User: Which surface of this bacterial YdhG-like domain-containing protein does my antibody Fv cover?

Target: MDISEQVEAYLVGLPEPKQADLRQVHARMLSDFPDSRLWFTDGTNEEGKVVANPNIGYGVFALTYADGSSREFYRVGMSANSSGISVYVLGLDDKTYLSRTYGAEIGKASVTGYCIKFTRLSAIDADVLHAAMSHGMTIDHTA

Starting Fv: VH: QVQLQQSGPELEKPGASVKISCKASGYTLDPLSSNWVKQSHGKSLEWIGLIFDDTGGPSYNQKFRGKATLTVDKSSSTAYMDLLSLTSEDSAVYFCARRDPENLTNYYWGSGTPVTVSS VL: DIELTQSPAIMSASPGEKVTMTCSASSSDNFLHWYQQKSGTSPKRWIYDASNLYSGVPGRFSGSGSGNSYSLTISSVEAEDDATYYCQQKIFGLRTFGSGTKVEIK

In silico complex, binder last:
């Protein structure tokens, strides 16, 4: 299956209202970033063991390790889990950036490090969530 | 001293547009967000929306979509609000409130920009 | 839909009196805040998350409540408390202000 089909299969399997909430966020990301890379990870490691929740990923940057090696990774990730919905904004230099910038304005969400977690899209300001995700898509990683 | 300087009073005809500014000075860091609030004479406060300095990503009260447009010029530390297709119902004082980047529980407020739309 | 009902709309008090005003919130799951606005000035954040005073707010002010019912109390009013007090709640991303309680000090 191509990546778009894998994402659709994941979304279809989600219970409501989580499915509707993720579909709304996903559609807006595709609309505003139509040329960005789309990812899907099923949360399995190389041995096929489940080690994380599935993630939809958007964009690409080079994740650099301490030894100087790097790999491509998504800039923004989104996942559903038993407690709600998690959005990851990766590649930030400052672990406090998300909470300082968006935390007071986003509504009923936990904003820590690189993660925004909420139970329902209706409990938060979806425009503020999209602003945070858009920031992750536009960070300049070439410096 | 942190100060927010809003543009001066506006008197306009129905159907016109107006652009209100809110310039921050005295900050050691740029403001993180700017909120806009409307207050008609003798009435309560209405939240119009907010905008973030980093991406210019706005959030609007649905009542004001199509009426208000929020923008920001990060280089001049100035937030803007355009009010379109003015009617007498748009006559109000418009406040900006910009988040204090050094104390995230705080906002600095402008003194307000009166807008009067004549019949 | 989303409404914050404040009572009373207007009240008079003499210096030293205790005053209490109420805010009926439409949702129990959202944070409630209070603002003070003196005539001719911009609003000021006064109380956050129902009961926490902002820096510089006099100790005679207190906030309480949960769920759908909230109160702001001034234990012993002073002339400088002459203002309108608004509750505010964020519901579904919308920041809604209450109708206001105008406190007039004689």

Model: It covers a mostly helical patch around Tyr97 to Glu105 and Asp127 to His135, plus the loop carrying Asp125. All structures and binding effects here are computed, and none has been tested experimentally. H: and L: mark the binder's heavy and light chains, target residues have no prefix, and numbering runs sequentially along each chain.

User: In CDR-H2, H:Leu50 rests against Glu105 and H:Thr55 against His135. Does H:p.Leu50Val with H:p.Thr55Asp undermine what the starting design does well?

Model: Yes, it is predicted to undermine it severely, leaving no reliable binding pose. A shortened hydrophobic contact or the added charge could be responsible.

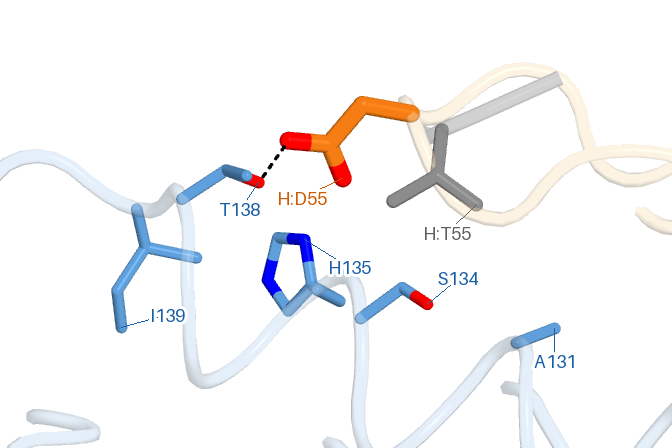
H:p.Thr55Asp near Ser134 and His135, with the old side chain gray, the new one orange and target residues blue. Dashes in these pictures mark polar contacts in a single prediction; the text follows the consensus of the predictions, so the two can differ.

User: H:Ser59 in CDR-H2 hydrogen-bonds to Asp125 and touches Asp127. Does H:p.Ser59Leu make a better or a worse binder?

Model: A far worse one, by prediction, with no dependable placement. Leucine has no hydroxyl and probably puts greasy bulk beside two carboxylates.

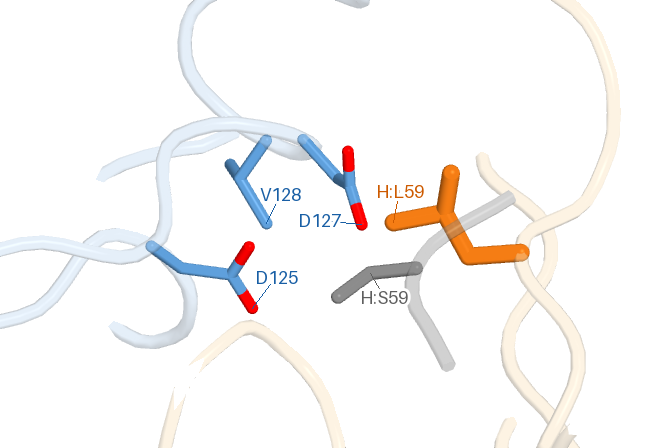
H:p.Ser59Leu beside Asp125, Asp127 and Val128.

User: What happens to affinity with H:p.Leu50Lys and H:p.Pro58Asn? The leucine contacts Glu105, while the proline, also in CDR-H2, grazes Asp127.

Model: Predicted affinity falls sharply, and no convincing complex forms. Lysine might seem suited to Glu105, but burying its charge or losing proline's rigidity may cost more.

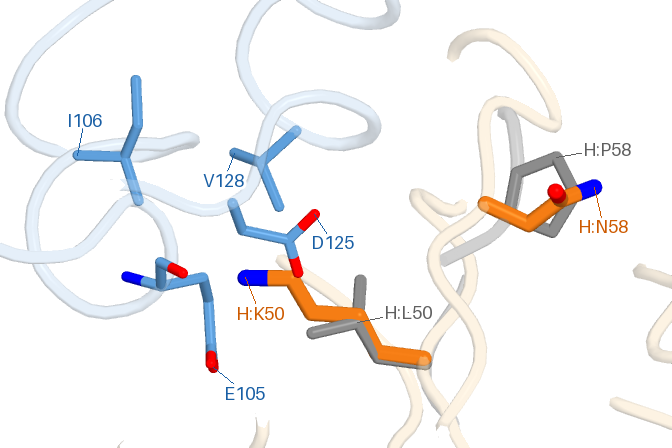
H:p.Leu50Lys and H:p.Pro58Asn overlaid on the earlier pose, near Glu105 and Asp125.

User: H:Thr55 meets His135, and L:Gly93 in CDR-L3 brushes Ile124 and Asp125. Does H:p.Thr55Trp with L:p.Gly93Arg weaken the interface?

Model: Yes, greatly, in the models, and the pose becomes uncertain. Both substitutions add considerable bulk, so either might crowd the target.

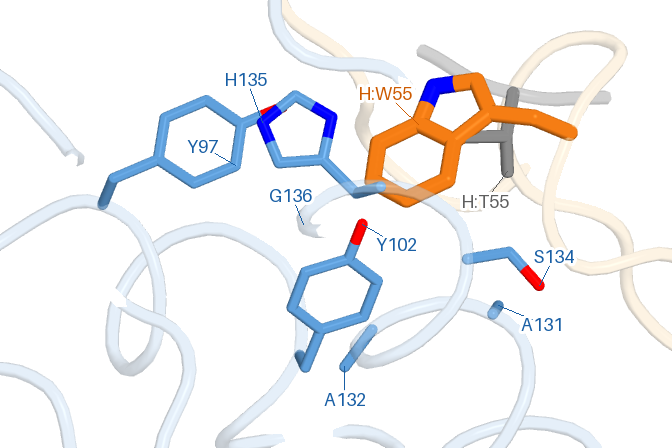
H:p.Thr55Trp overlaid on the earlier pose, near Ala131, Ser134 and His135.

User: H:Ser59 bonds to Asp125, and H:Arg99 in CDR-H3 forms a salt bridge with Glu105. Is the binder better or worse with H:p.Ser59Glu and H:p.Arg99Asn?

Model: Much worse, the predictions say, with no trustworthy pose. Adding a negative charge and removing a positive one plausibly both disagree with this acidic patch.

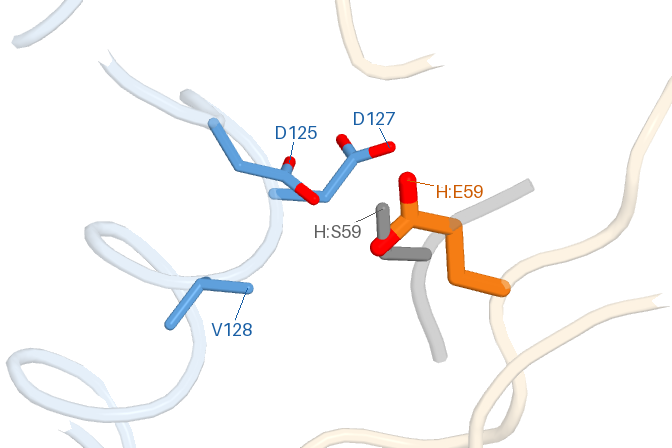
H:p.Ser59Glu beside Asp125 and Asp127.

User: H:Asp54 in CDR-H2 hydrogen-bonds to Tyr97 and Tyr102 and touches His135. L:Arg95 in CDR-L3 forms salt bridges with Glu105 and Asp125 and bonds to the Glu105 backbone. How does affinity respond to H:p.Asp54Phe with L:p.Arg95Gly?

Model: Computed affinity drops steeply, and the binder finds no clear position. Neither replacement can supply those side-chain bonds, though their shares of the loss cannot be separated.

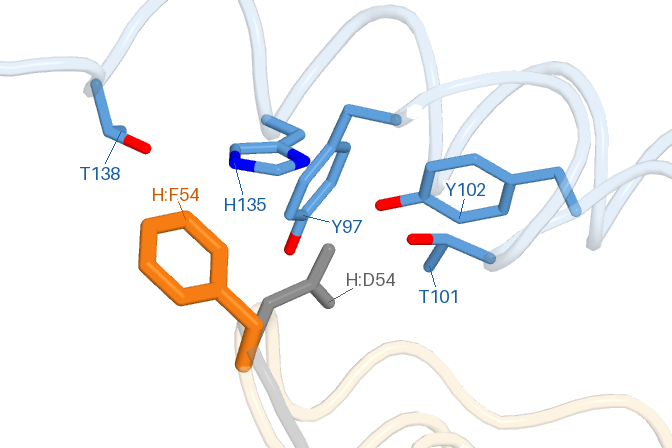
H:p.Asp54Phe near Tyr97, Tyr102 and His135.

User: Does H:p.Ser59Tyr undermine what the serine achieves at Asp125 and Asp127?

Model: Yes, the predicted loss is large, with no settled pose. Tyrosine keeps a hydroxyl but holds it much farther out. Together with leucine and glutamate, this suggests the position needs something small.

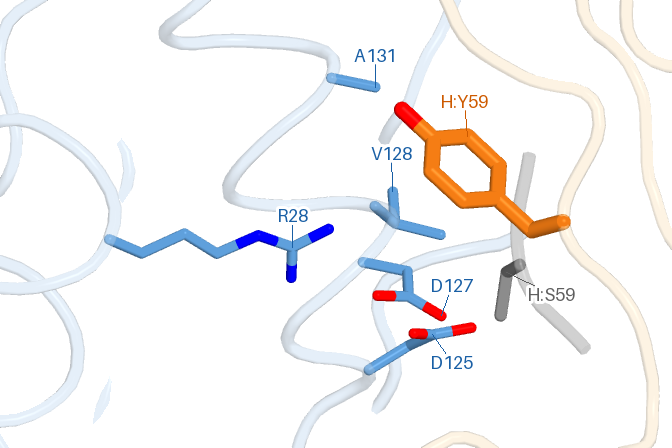
H:p.Ser59Tyr near Arg28, Asp125 and Asp127.

User: H:Leu50 lies against Glu105, which also accepts a hydrogen bond from H:Tyr107 in CDR-H3. Would you judge H:p.Leu50Ile with H:p.Tyr107Glu better or worse?

Model: Far worse as modelled, without a credible complex. Glutamate could repel Glu105, although even the conservative isoleucine may contribute.

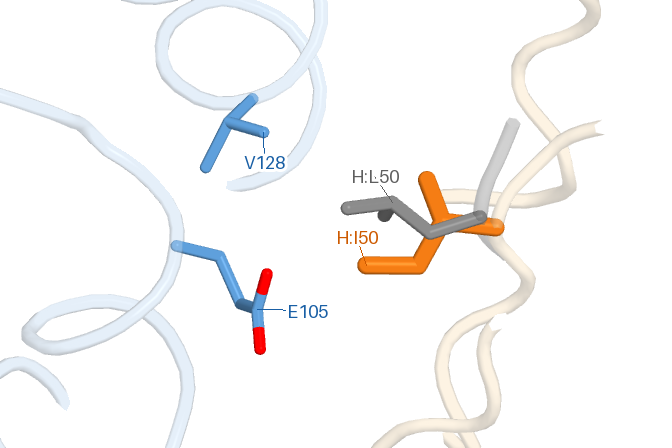
H:p.Leu50Ile beside Glu105 and Val128.

User: What happens to affinity when H:p.Asp54Met alone replaces the aspartate bonded to Tyr97 and Tyr102?

Model: It is expected to fall, so the starting design remains the current lead. Methionine lies against Tyr97 and His135, and H:Leu32 gains contact with Thr101. That packing apparently cannot repay the lost hydrogen bonds.

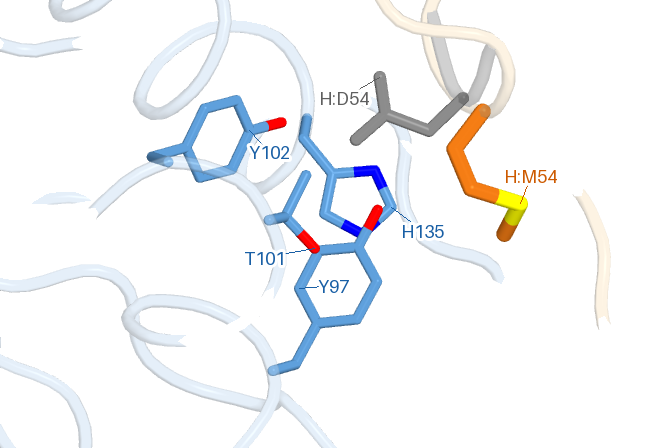
H:p.Asp54Met among Tyr97, Thr101, Tyr102 and His135.

User: In the current lead, H:Leu32 in CDR-H1 has no steady target contact, and L:Gly93 only skims Ile124 and Asp125. Does H:p.Leu32Ile with L:p.Gly93Asn undermine that design?

Model: No, it is predicted to build on it, and both substitutions carry forward. H:Ile32 meets Thr101, while L:Asn93 settles against Asp125. Either modest new contact, or both, could explain the gain.

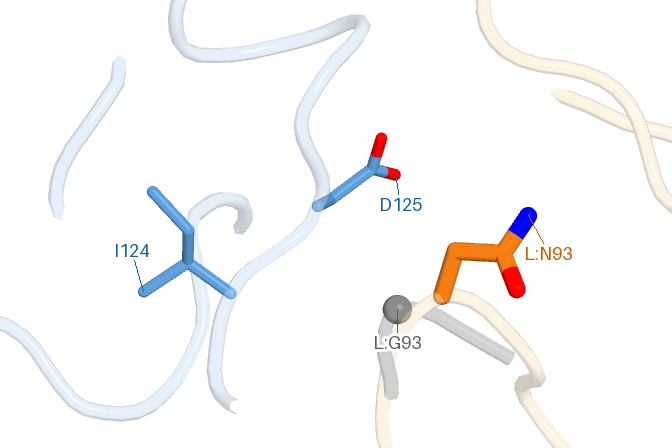
L:p.Gly93Asn beside Ile124 and Asp125.

User: H:Phe52 in CDR-H2 nestles among Thr101, Tyr102, Glu105, Val128 and Ala131. Does H:p.Phe52Asp give a better or a worse binder?

Model: A far worse predicted binder than the current lead, with no reliable pose. Aspartate probably leaves the ring's space unfilled while bringing negative charge near Glu105.

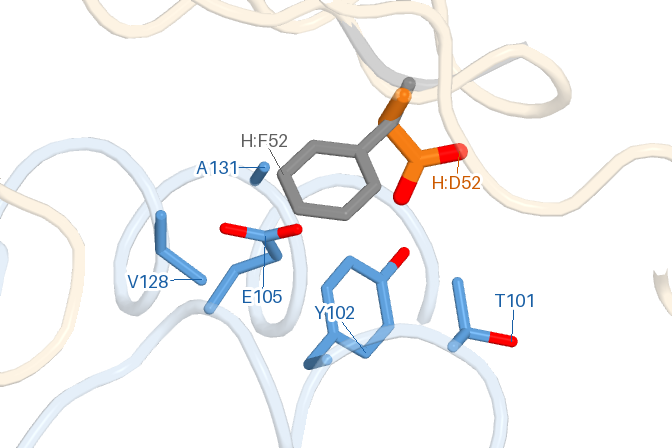
H:p.Phe52Asp overlaid on the earlier pose, among Tyr102, Glu105, Val128 and Ala131.

User: In the current lead, H:Arg99 merely grazes Ala104. What does H:p.Arg99Glu do to affinity?

Model: Modelled affinity plunges, and the placement becomes uncertain. So slight a contact does not explain this, but reversing a charge near Glu105 might. The earlier asparagine design also lacks this positive charge.

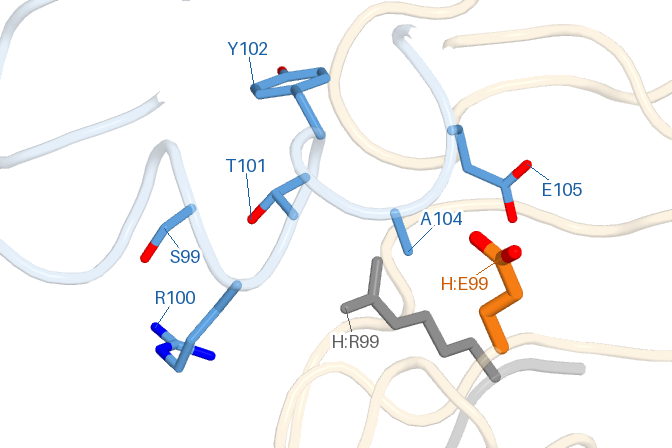
H:p.Arg99Glu overlaid on the earlier pose, near Ala104 and Glu105.

User: H:Gly57 in CDR-H2 hardly reaches Ala131. Does H:p.Gly57Val undercut the current lead?

Model: No, it improves predicted binding and joins the current lead. Valine sits against Ala131, probably filling a small hydrophobic gap.

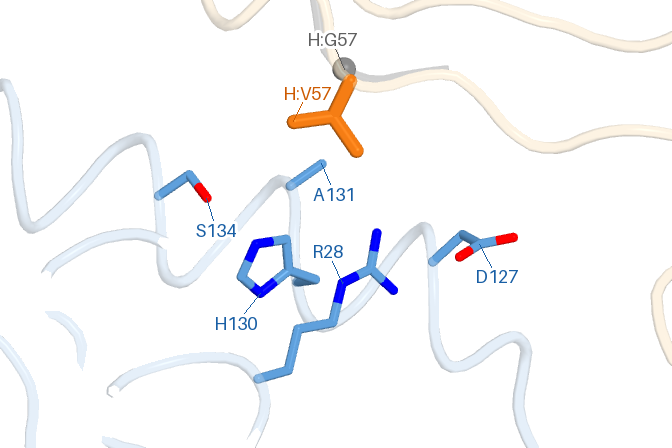
H:p.Gly57Val near Asp127, His130 and Ala131.

User: L:Phe92 in CDR-L3 leans on Ser122. Is the binder better or worse with L:p.Phe92Glu?

Model: Better, by prediction, so the substitution stays. Glutamate makes no lasting target contact, but neighboring L:Asn93 gains a hydrogen bond to the Ile124 backbone. Replacing the ring may let the loop settle more favorably.

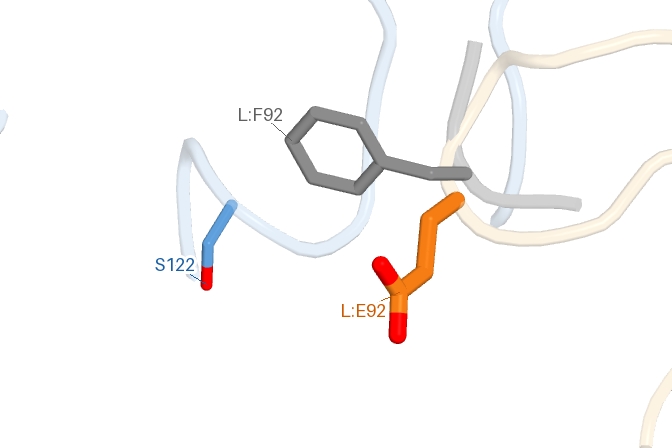
L:p.Phe92Glu beside Ser122.

User: Which design comes out best overall?

Model: The one combining H:p.Leu32Ile, H:p.Gly57Val, L:p.Phe92Glu and L:p.Gly93Asn. It is predicted to bind far better than the starting design, with a confidently modelled interface.

Its sequence: VH: QVQLQQSGPELEKPGASVKISCKASGYTLDPISSNWVKQSHGKSLEWIGLIFDDTGVPSYNQKFRGKATLTVDKSSSTAYMDLLSLTSEDSAVYFCARRDPENLTNYYWGSGTPVTVSS VL: DIELTQSPAIMSASPGEKVTMTCSASSSDNFLHWYQQKSGTSPKRWIYDASNLYSGVPGRFSGSGSGNSYSLTISSVEAEDDATYYCQQKIENLRTFGSGTKVEIK

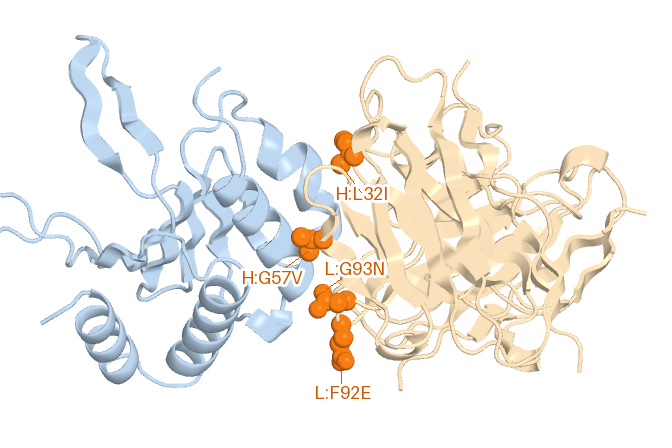
The whole final complex, with the target pale blue, the binder pale orange and side chains that differ from the start as orange spheres.

User: What does this target want from a binder?

Model: The predictions favor an aromatic ring at H:52 between the helices, an aspartate at H:54 accepting hydrogen bonds from Tyr97 and Tyr102, and a small hydroxyl side chain at H:59 for Asp125. They also favor surrounding Glu105 with donors and positive charge: H:Tyr107 bonds to it, L:Arg95 forms a salt bridge, L:Lys90 reaches its backbone, and H:Arg99 seems worth keeping nearby. H:Leu50 packs against Glu105, H:Thr55 against Ser134 and His135, and H:Leu104 against Arg100. Support for H:50, H:55, H:107 and L:95 comes only from contacts and paired substitutions, and for L:90 and H:104 from contacts alone.

Predicted gains lie around that core: valine at H:57 against Ala131, isoleucine at H:32 together with asparagine at L:93, and glutamate in place of the ring at L:92. The models disfavor enlarging H:59, trading the hydrogen bonds of H:54 for hydrophobic packing, and placing acidic side chains close to Glu105.